Scientist: The target is an AsnC family transcriptional regulator from Pseudomonadota.

Target sequence: MANATLADHVGLSPSACLRRVAKLRESGVIRKTVAVIDPALVGRPLTAVINLEFHRHGNRYRQDFIKKVRTLEAVRQCYLVTGEVTGVLVLHMRDMAEYTALCETLFDADDNIVWYRTYIATEILKDEVGVAL

Starting minibinder: MSKKKAKELLLKAKERYKDNPQMQEVLDDLLAEVEAADGLSIQIDKDGNLYNFWRPPKAKRKEKWEYPPFVPEDEDILTYNSNVPDEEQ

Here is the predicted structure of the unmutated complex.
């Protein structure tokens, strides 16, 4: 969203809006600005949800996994969760060839992963990230 | 379920998802993996609803799987494991 558009929505001048946005970024209230893009329109129409289980728990045992998840662009979300499933990932990919390569990089080379299970999104009903303002 | 039944249900899933190109690619890949019998688990129902699939890490794909990661409580959801003989599943 351009600053002038945001300023209009909140009833501020563009310059006042810029100062307030800068203040929010400096304070850490705004961590990141993102565009919401249809993955299919940018050539990543294959969306999958992956559930996985770690053998050993605790971040000291999965530092390499965390690094890979944070750097691989196809990985859009990754959560550590309670219950029998200990990790959940959301991937946006071009095709099954990319899926296979990602699995080799993220999971097959990691001795701390017991199993992973893939669910293919047949339809995306909502995919908004962050909080509503 | 047997390997033969798994292929049958995956073909049924292809008909179910005939208007979804992404699902066609996924199902073709899974059919090839079932034929290769190389480290794949599939859960699918009698109507061709694909529930999920998983692969053990490559280092473990040649080993016998004693504890599959998910066993559904619904008798209509069938499981195929490539490392389990047909007569045992």
């Amino acid at each position: 969203m351009a600053n002038a558009t945001l300023a209009d929505h909140v009833g501020l001048s563009p310059s006042a809006c810029l100062r307030r946005v800068a203040k929010l970024r400096e304070s850490g209230v705004i961590r990141k600005t993102v565009a919401v893009i249809d993955p299919a329109l940018v050539g990543r129409p294959l969306t999958a949800v992956i559930n996985l289980e770690f053998h050993r728990h605790g971040n000291r045992y999965r530092q390499d996994f965390i690094k890979k998840v944070r750097t691989l662009e196809a990985v859009r979300q990754c959560y550590l969760v309670t219950g029998e499933v200990t990790g959940v990932l959301v991937l946006h990919m071009r095709d099954m060839a990319e899926y296979t390569a990602l699995c080799e990089t993220l999971f097959d080379a990691d001795d701390n992963i017991v199993w992973y299970r893939t669910y293919i999104a047949t339809e995306i009903l909502k995919d908004e990230v962050g909080v509503a303002l | 379920m047997s390997k033969k039944k798994a292929k049958e249900l995956l073909l049924k899933a292809k008909e179910r998802y005939k208007d979804n190109p992404q699902m066609q690619e996924v199902l073709d890949d899974l059919l090839a993996e079932v034929e290769a019998a190389d480290g794949l688990s599939i859960q699918i129902d009698k109507d061709g609803n694909l529930y999920n699939f998983w692969r053990p890490p490559k280092a473990k794909r040649k080993e016998k799987w004693e504890y599959p990661p998910f066993v559904p409580e619904d008798e209509d959801i069938l499981t195929y494991n490539s490392n389990v003989p047909d007569e045992e599943q």

Colleague: The structures here are models, and every effect on binding is a prediction, not a measurement.

Scientist: What does Phe53Asp do in the binder's second strand?

Colleague: It is expected to reduce affinity sharply. Phe53 lies against target Tyr99, Thr118 and Ile120 and pairs its backbone with Thr118. With Asp, no reliable complex emerges, probably because a small, charged group suits this greasy patch poorly.

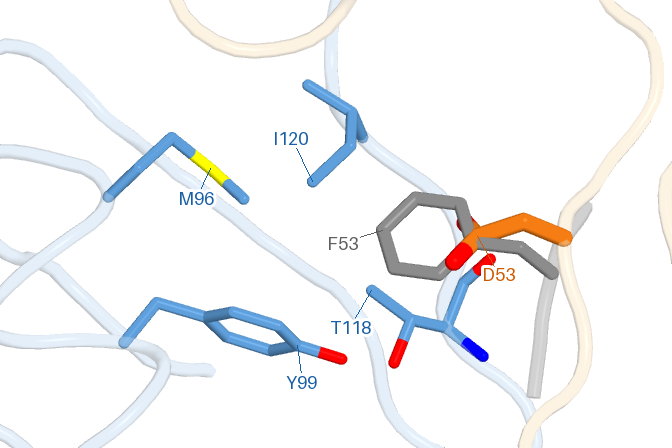
Phe53Asp near target Met96, Tyr99, Thr118 and Ile120, with the old side chain gray, the new one orange and target residues blue. Throughout, dashed lines are the polar contacts of just the one model drawn; some don't hold up in repeat predictions, and the text doesn't count them.

Scientist: And Asp29Met, in the second helix?

Colleague: Predicted binding is about unchanged. Both side chains touch target Met96, and the more hydrophobic Met finds no new partner.

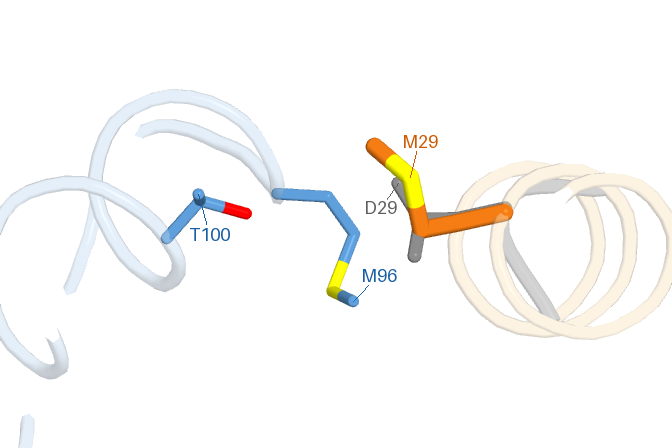
Asp29Met beside target Met96 and Thr100.

Scientist: What about Gln22Val, earlier in that helix?

Colleague: It comes out level in the prediction. Val rests on target Pro45 and Leu46 just as Gln does, so the amide seems dispensable.

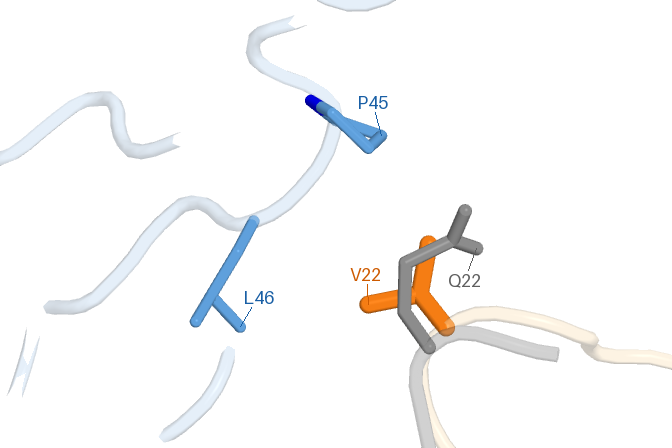
Gln22Val with target Pro45 and Leu46.

Scientist: Next door, Met23Arg?

Colleague: That is predicted to diminish binding. Met23 touches target Ile120 and Thr122, while Arg keeps only Thr122. Losing the nonpolar contact is the likely cost.

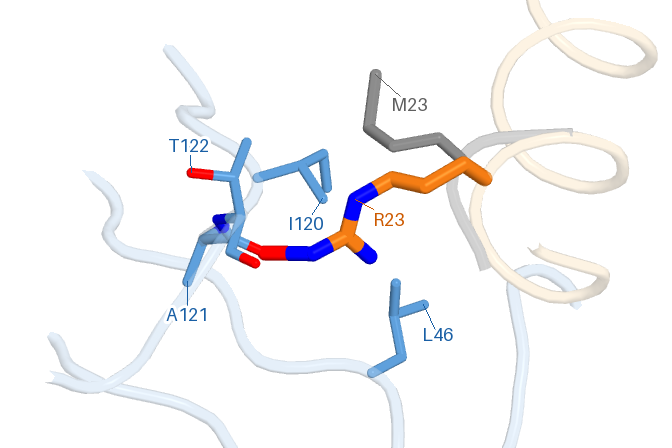
Met23Arg near target Leu46, Ile120, Ala121 and Thr122.

Scientist: How does Trp54Gln fare in the second strand?

Colleague: It comes out ahead in the prediction and becomes the template. Gln keeps Trp's contacts with target Trp115 and Arg117 and adds a hydrogen bond to Arg117. A smaller, polar residue may suit that charged neighbor better. Binder Lys58 also gains a salt bridge to target Glu104, but so it does with Gln22Val and Met23Arg, without evident benefit.

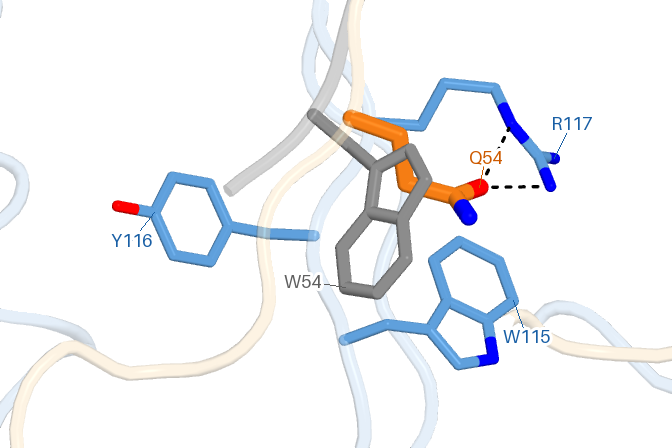
Trp54Gln alongside target Trp115, Tyr116 and Arg117.

Scientist: And Arg61Phe, in the following loop?

Colleague: Affinity is expected to stay about the same. Arg61's salt bridge to target Asp108 and hydrogen bond to Tyr116 give way to packing against target His55, Ile113 and Val114. Binder Lys58 loses its bonds to target Glu104 and Asp108. The new packing may offset these losses.

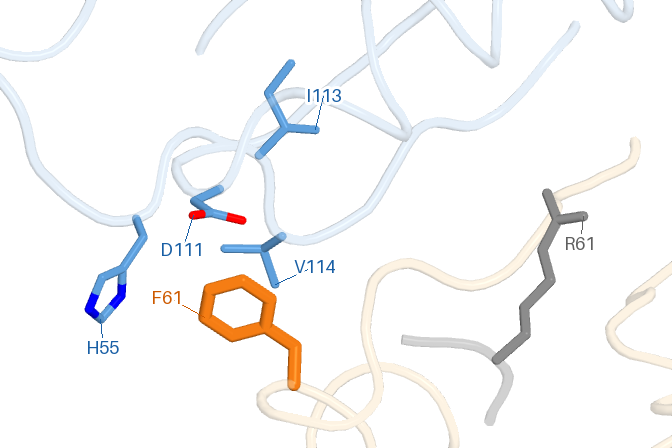
Arg61Phe near target His55, Asp111, Ile113 and Val114, with the old binder overlaid on the new pose.

Scientist: What about Glu8Gln, Glu25Lys, Ser41Ile and Ala59Lys together?

Colleague: They come out behind in the prediction. Binder positions 8 and 41 have no lasting target contact either way. Glu25, in the second helix, hydrogen-bonds to the backbone of target Met96, whereas Lys loses contact despite the acidic Asp95 nearby. Binder loop residues 58 and 59 also lose backbone bonds to target Asp108. Either loss could matter.

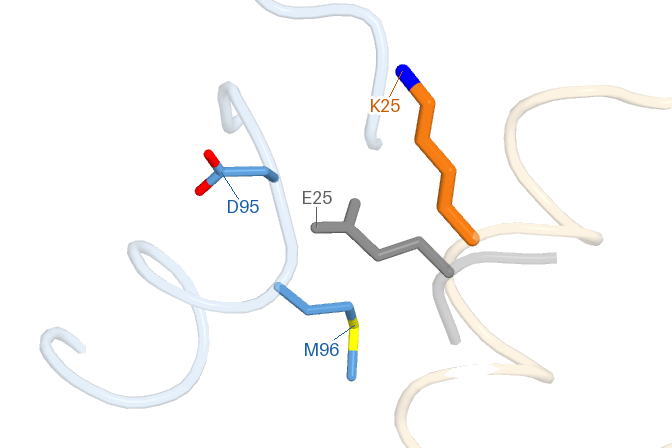
Glu25Lys beside target Asp95 and Met96.

Scientist: And the conservative loop mutation Lys60Arg?

Colleague: The prediction hardly moves. Both residues hydrogen-bond to target His55. Arg adds packing there but gives up a bond to the backbone of target Asp111.

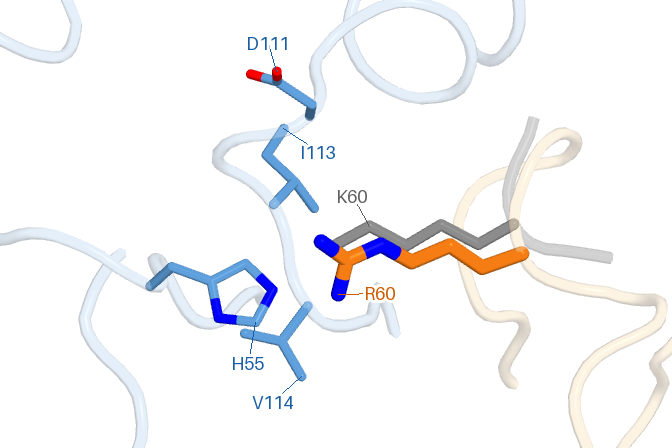
Lys60Arg with target His55, Asp111, Ile113 and Val114.

Scientist: What happens if position 54 shrinks further, with Gln54Ser?

Colleague: It ties with the template in the prediction. Ser still touches target Arg117 but loses the hydrogen bond and the Trp115 contact. So Gln's advantage may owe more to shedding Trp's bulk than to that bond. Gln stays.

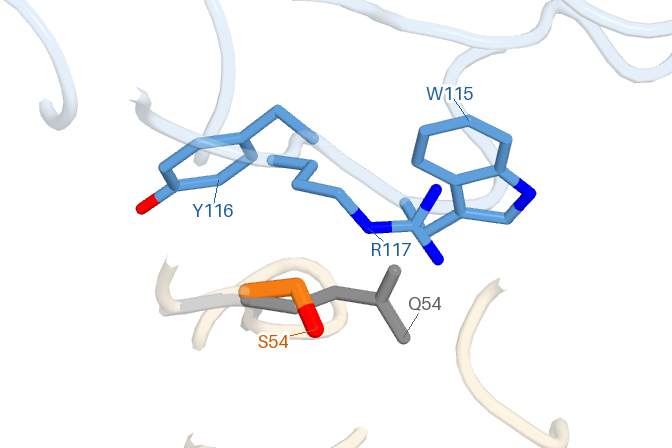
Gln54Ser alongside target Trp115, Tyr116 and Arg117.

Scientist: How about Gln54Asn, Lys58Arg, Arg61His and Pro68Trp?

Colleague: This mutant is expected to reduce affinity. Asn bonds to the backbone of target Tyr116 instead of to Arg117, which Trp68 only grazes. Binder positions 58 and 61 lose their salt bridges to target Glu104 and Asp108, though other polar contacts form. Arg61Phe loses both bridges without a predicted penalty, so they alone don't explain the drop.

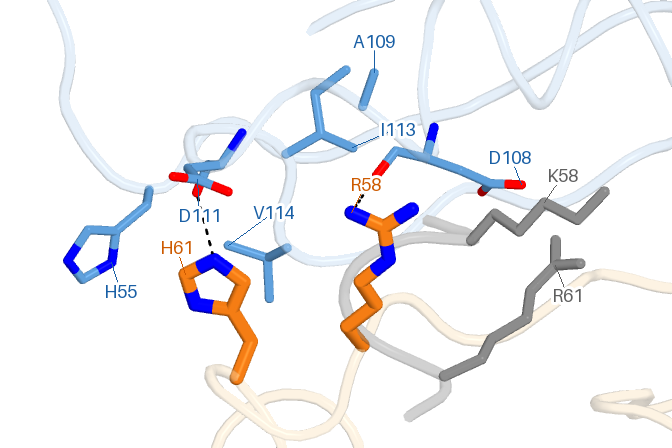
Lys58Arg and Arg61His near target His55, Asp108, Asp111 and Val114, with the old binder overlaid on the new pose.

Scientist: Back in the second helix, what does Asp29Phe do?

Colleague: It is predicted to boost binding and becomes the template. Phe keeps the contact with target Met96 and reaches Tyr99, which neither Asp nor Met does. The ring plausibly extends the hydrophobic cluster around binder Phe53. Binder Tyr67 also settles against target Trp115.

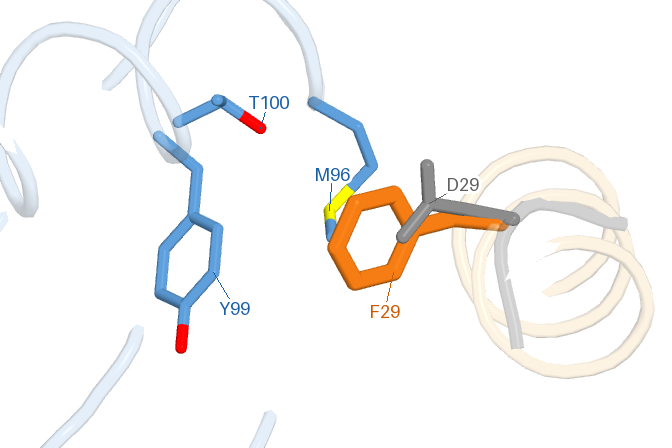
Asp29Phe with target Met96, Tyr99 and Thr100.

Scientist: And Asn20Ala, Val26Thr, Phe29Met and Phe53Tyr combined?

Colleague: They fall far behind in the prediction, with no dependable binding arrangement. Loop residue Asn20 only brushes target Thr122, but the other three cover the patch formed by target Met96, Tyr99 and Ile120. Adding two hydroxyls while removing a ring may disrupt that packing, though the mutations' shares can't be separated.

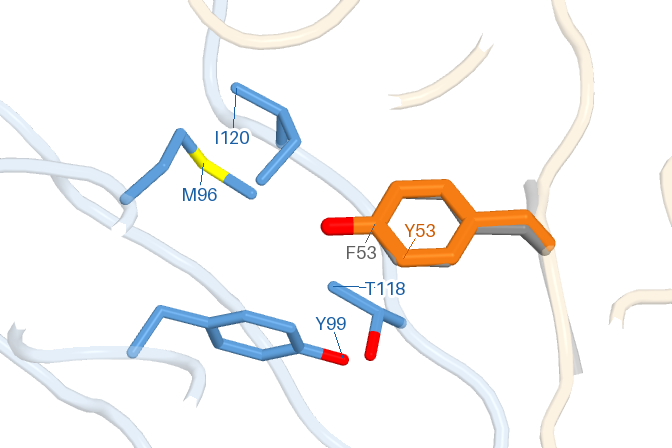
Phe53Tyr near target Met96, Tyr99, Thr118 and Ile120.

Scientist: What of Phe53Met, Gln54Leu, Lys58Val and Ala59Arg?

Colleague: The set is predicted to diminish binding greatly. Met retains Phe53's partners and backbone pairing. Leu loses the hydrogen bond to target Arg117, Val loses the backbone bond to Asp108, and Arg59 gains a salt bridge to target Asp111. These contacts don't account for so large a fall, although Met may fill the patch less well than a ring.

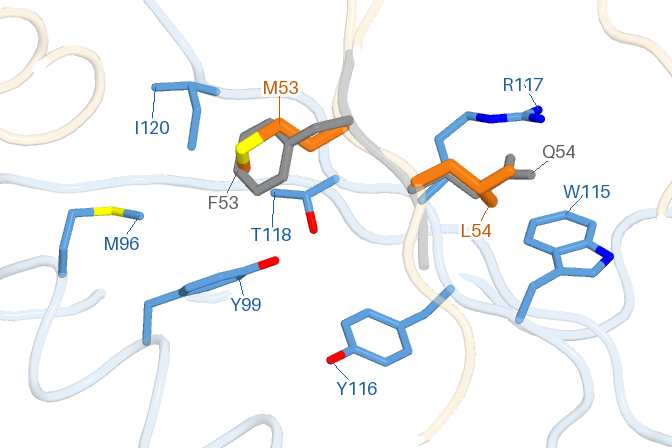
Phe53Met and Gln54Leu against target Met96, Tyr99, Trp115, Arg117 and Ile120.

Scientist: What does Glu25Asp do by itself?

Colleague: No real change in affinity is expected, so the template stands. Asp still touches target Met96 and bonds to its backbone. It no longer sits close to the like-charged target Asp95, but that brings no clear gain.

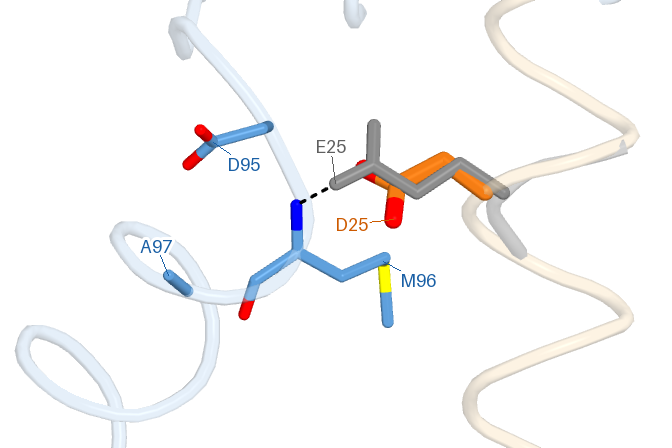
Glu25Asp beside target Asp95, Met96 and Ala97.

Scientist: And Glu25Asp with the loop mutations Ala37Gly, Pro56Arg and Phe70Val?

Colleague: This combination is expected to enhance affinity and becomes the template. Asp25 behaves as before, position 37 has no stable target contact, and Val70 touches target Arg117 as Phe does. Where Pro56 only skims the target, Arg hydrogen-bonds to the backbone of Val114, although binder Lys58 loses a backbone bond to target Asp108. Arg56 is a plausible contributor, but no mutant isolates it.

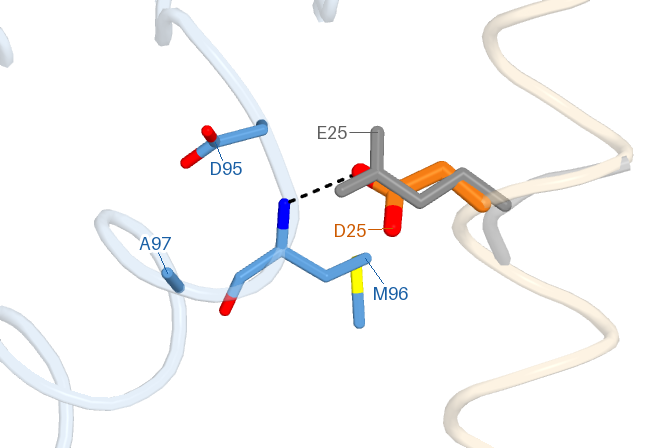
Glu25Asp in the combined mutant, with target Asp95, Met96 and Ala97.

Scientist: What about Asp25Ile?

Colleague: A large loss of affinity is predicted. Ile's side chain cannot hydrogen-bond to the backbone of target Met96 and makes only glancing contact. Binder Arg56 also loses its bond to target Val114. Since Glu and Asp both serve here, accepting that backbone bond appears important.

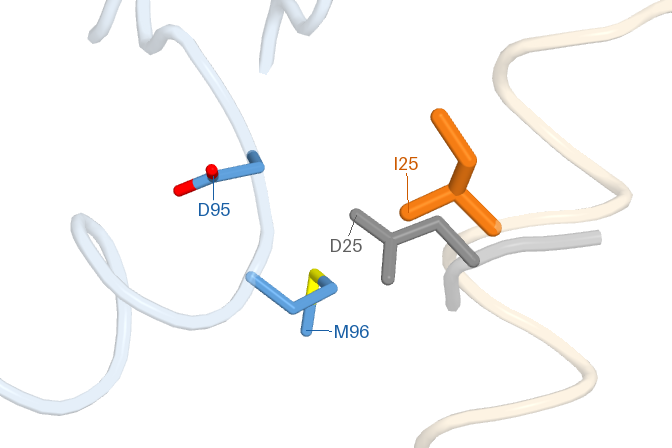
Asp25Ile beside target Asp95 and Met96.

Scientist: Which design is best overall?

Colleague: The one carrying Glu25Asp, Asp29Phe, Ala37Gly, Trp54Gln, Pro56Arg and Phe70Val. It comes out far ahead of the start in the prediction, with a confidently modeled interface.

Its sequence: MSKKKAKELLLKAKERYKDNPQMQDVLDFLLAEVEAGDGLSIQIDKDGNLYNFQRRPKAKRKEKWEYPPVVPEDEDILTYNSNVPDEEQ

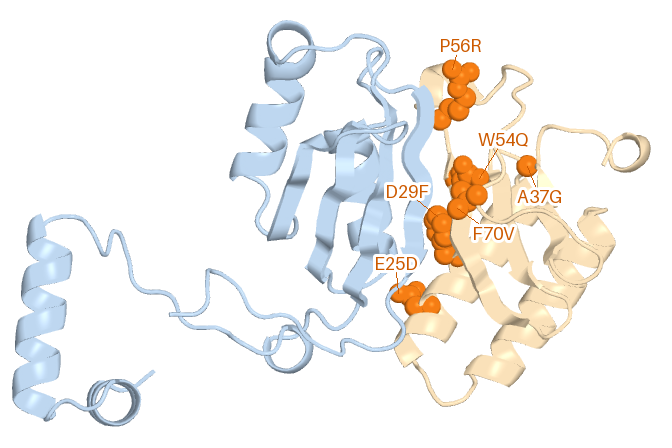
The whole complex, with the target pale blue, the binder pale orange and side chains that differ from the start as orange spheres.

Scientist: So what does this target want from a binder?

Colleague: The predictions favor hydrophobic cover for target Met96, Tyr99 and Ile120, supplied by binder Met23, Val26, Phe29 and Phe53. They favor Asp or Glu at binder position 25, bonding to the target's Met96 backbone, and backbone pairing from binder residues 53 and 55 to target Thr118 and Tyr116. Beside target Arg117, a modest polar residue at 54 does better than Trp. Arg56 may help, while binder positions 22, 60 and 61 tolerate the substitutions tried.

They argue against Arg at 23, Ile at 25 and Asp at 53. Every mutant that replaces Phe53 falls far behind in the prediction, though only Asp is tested alone, so that ring is best kept.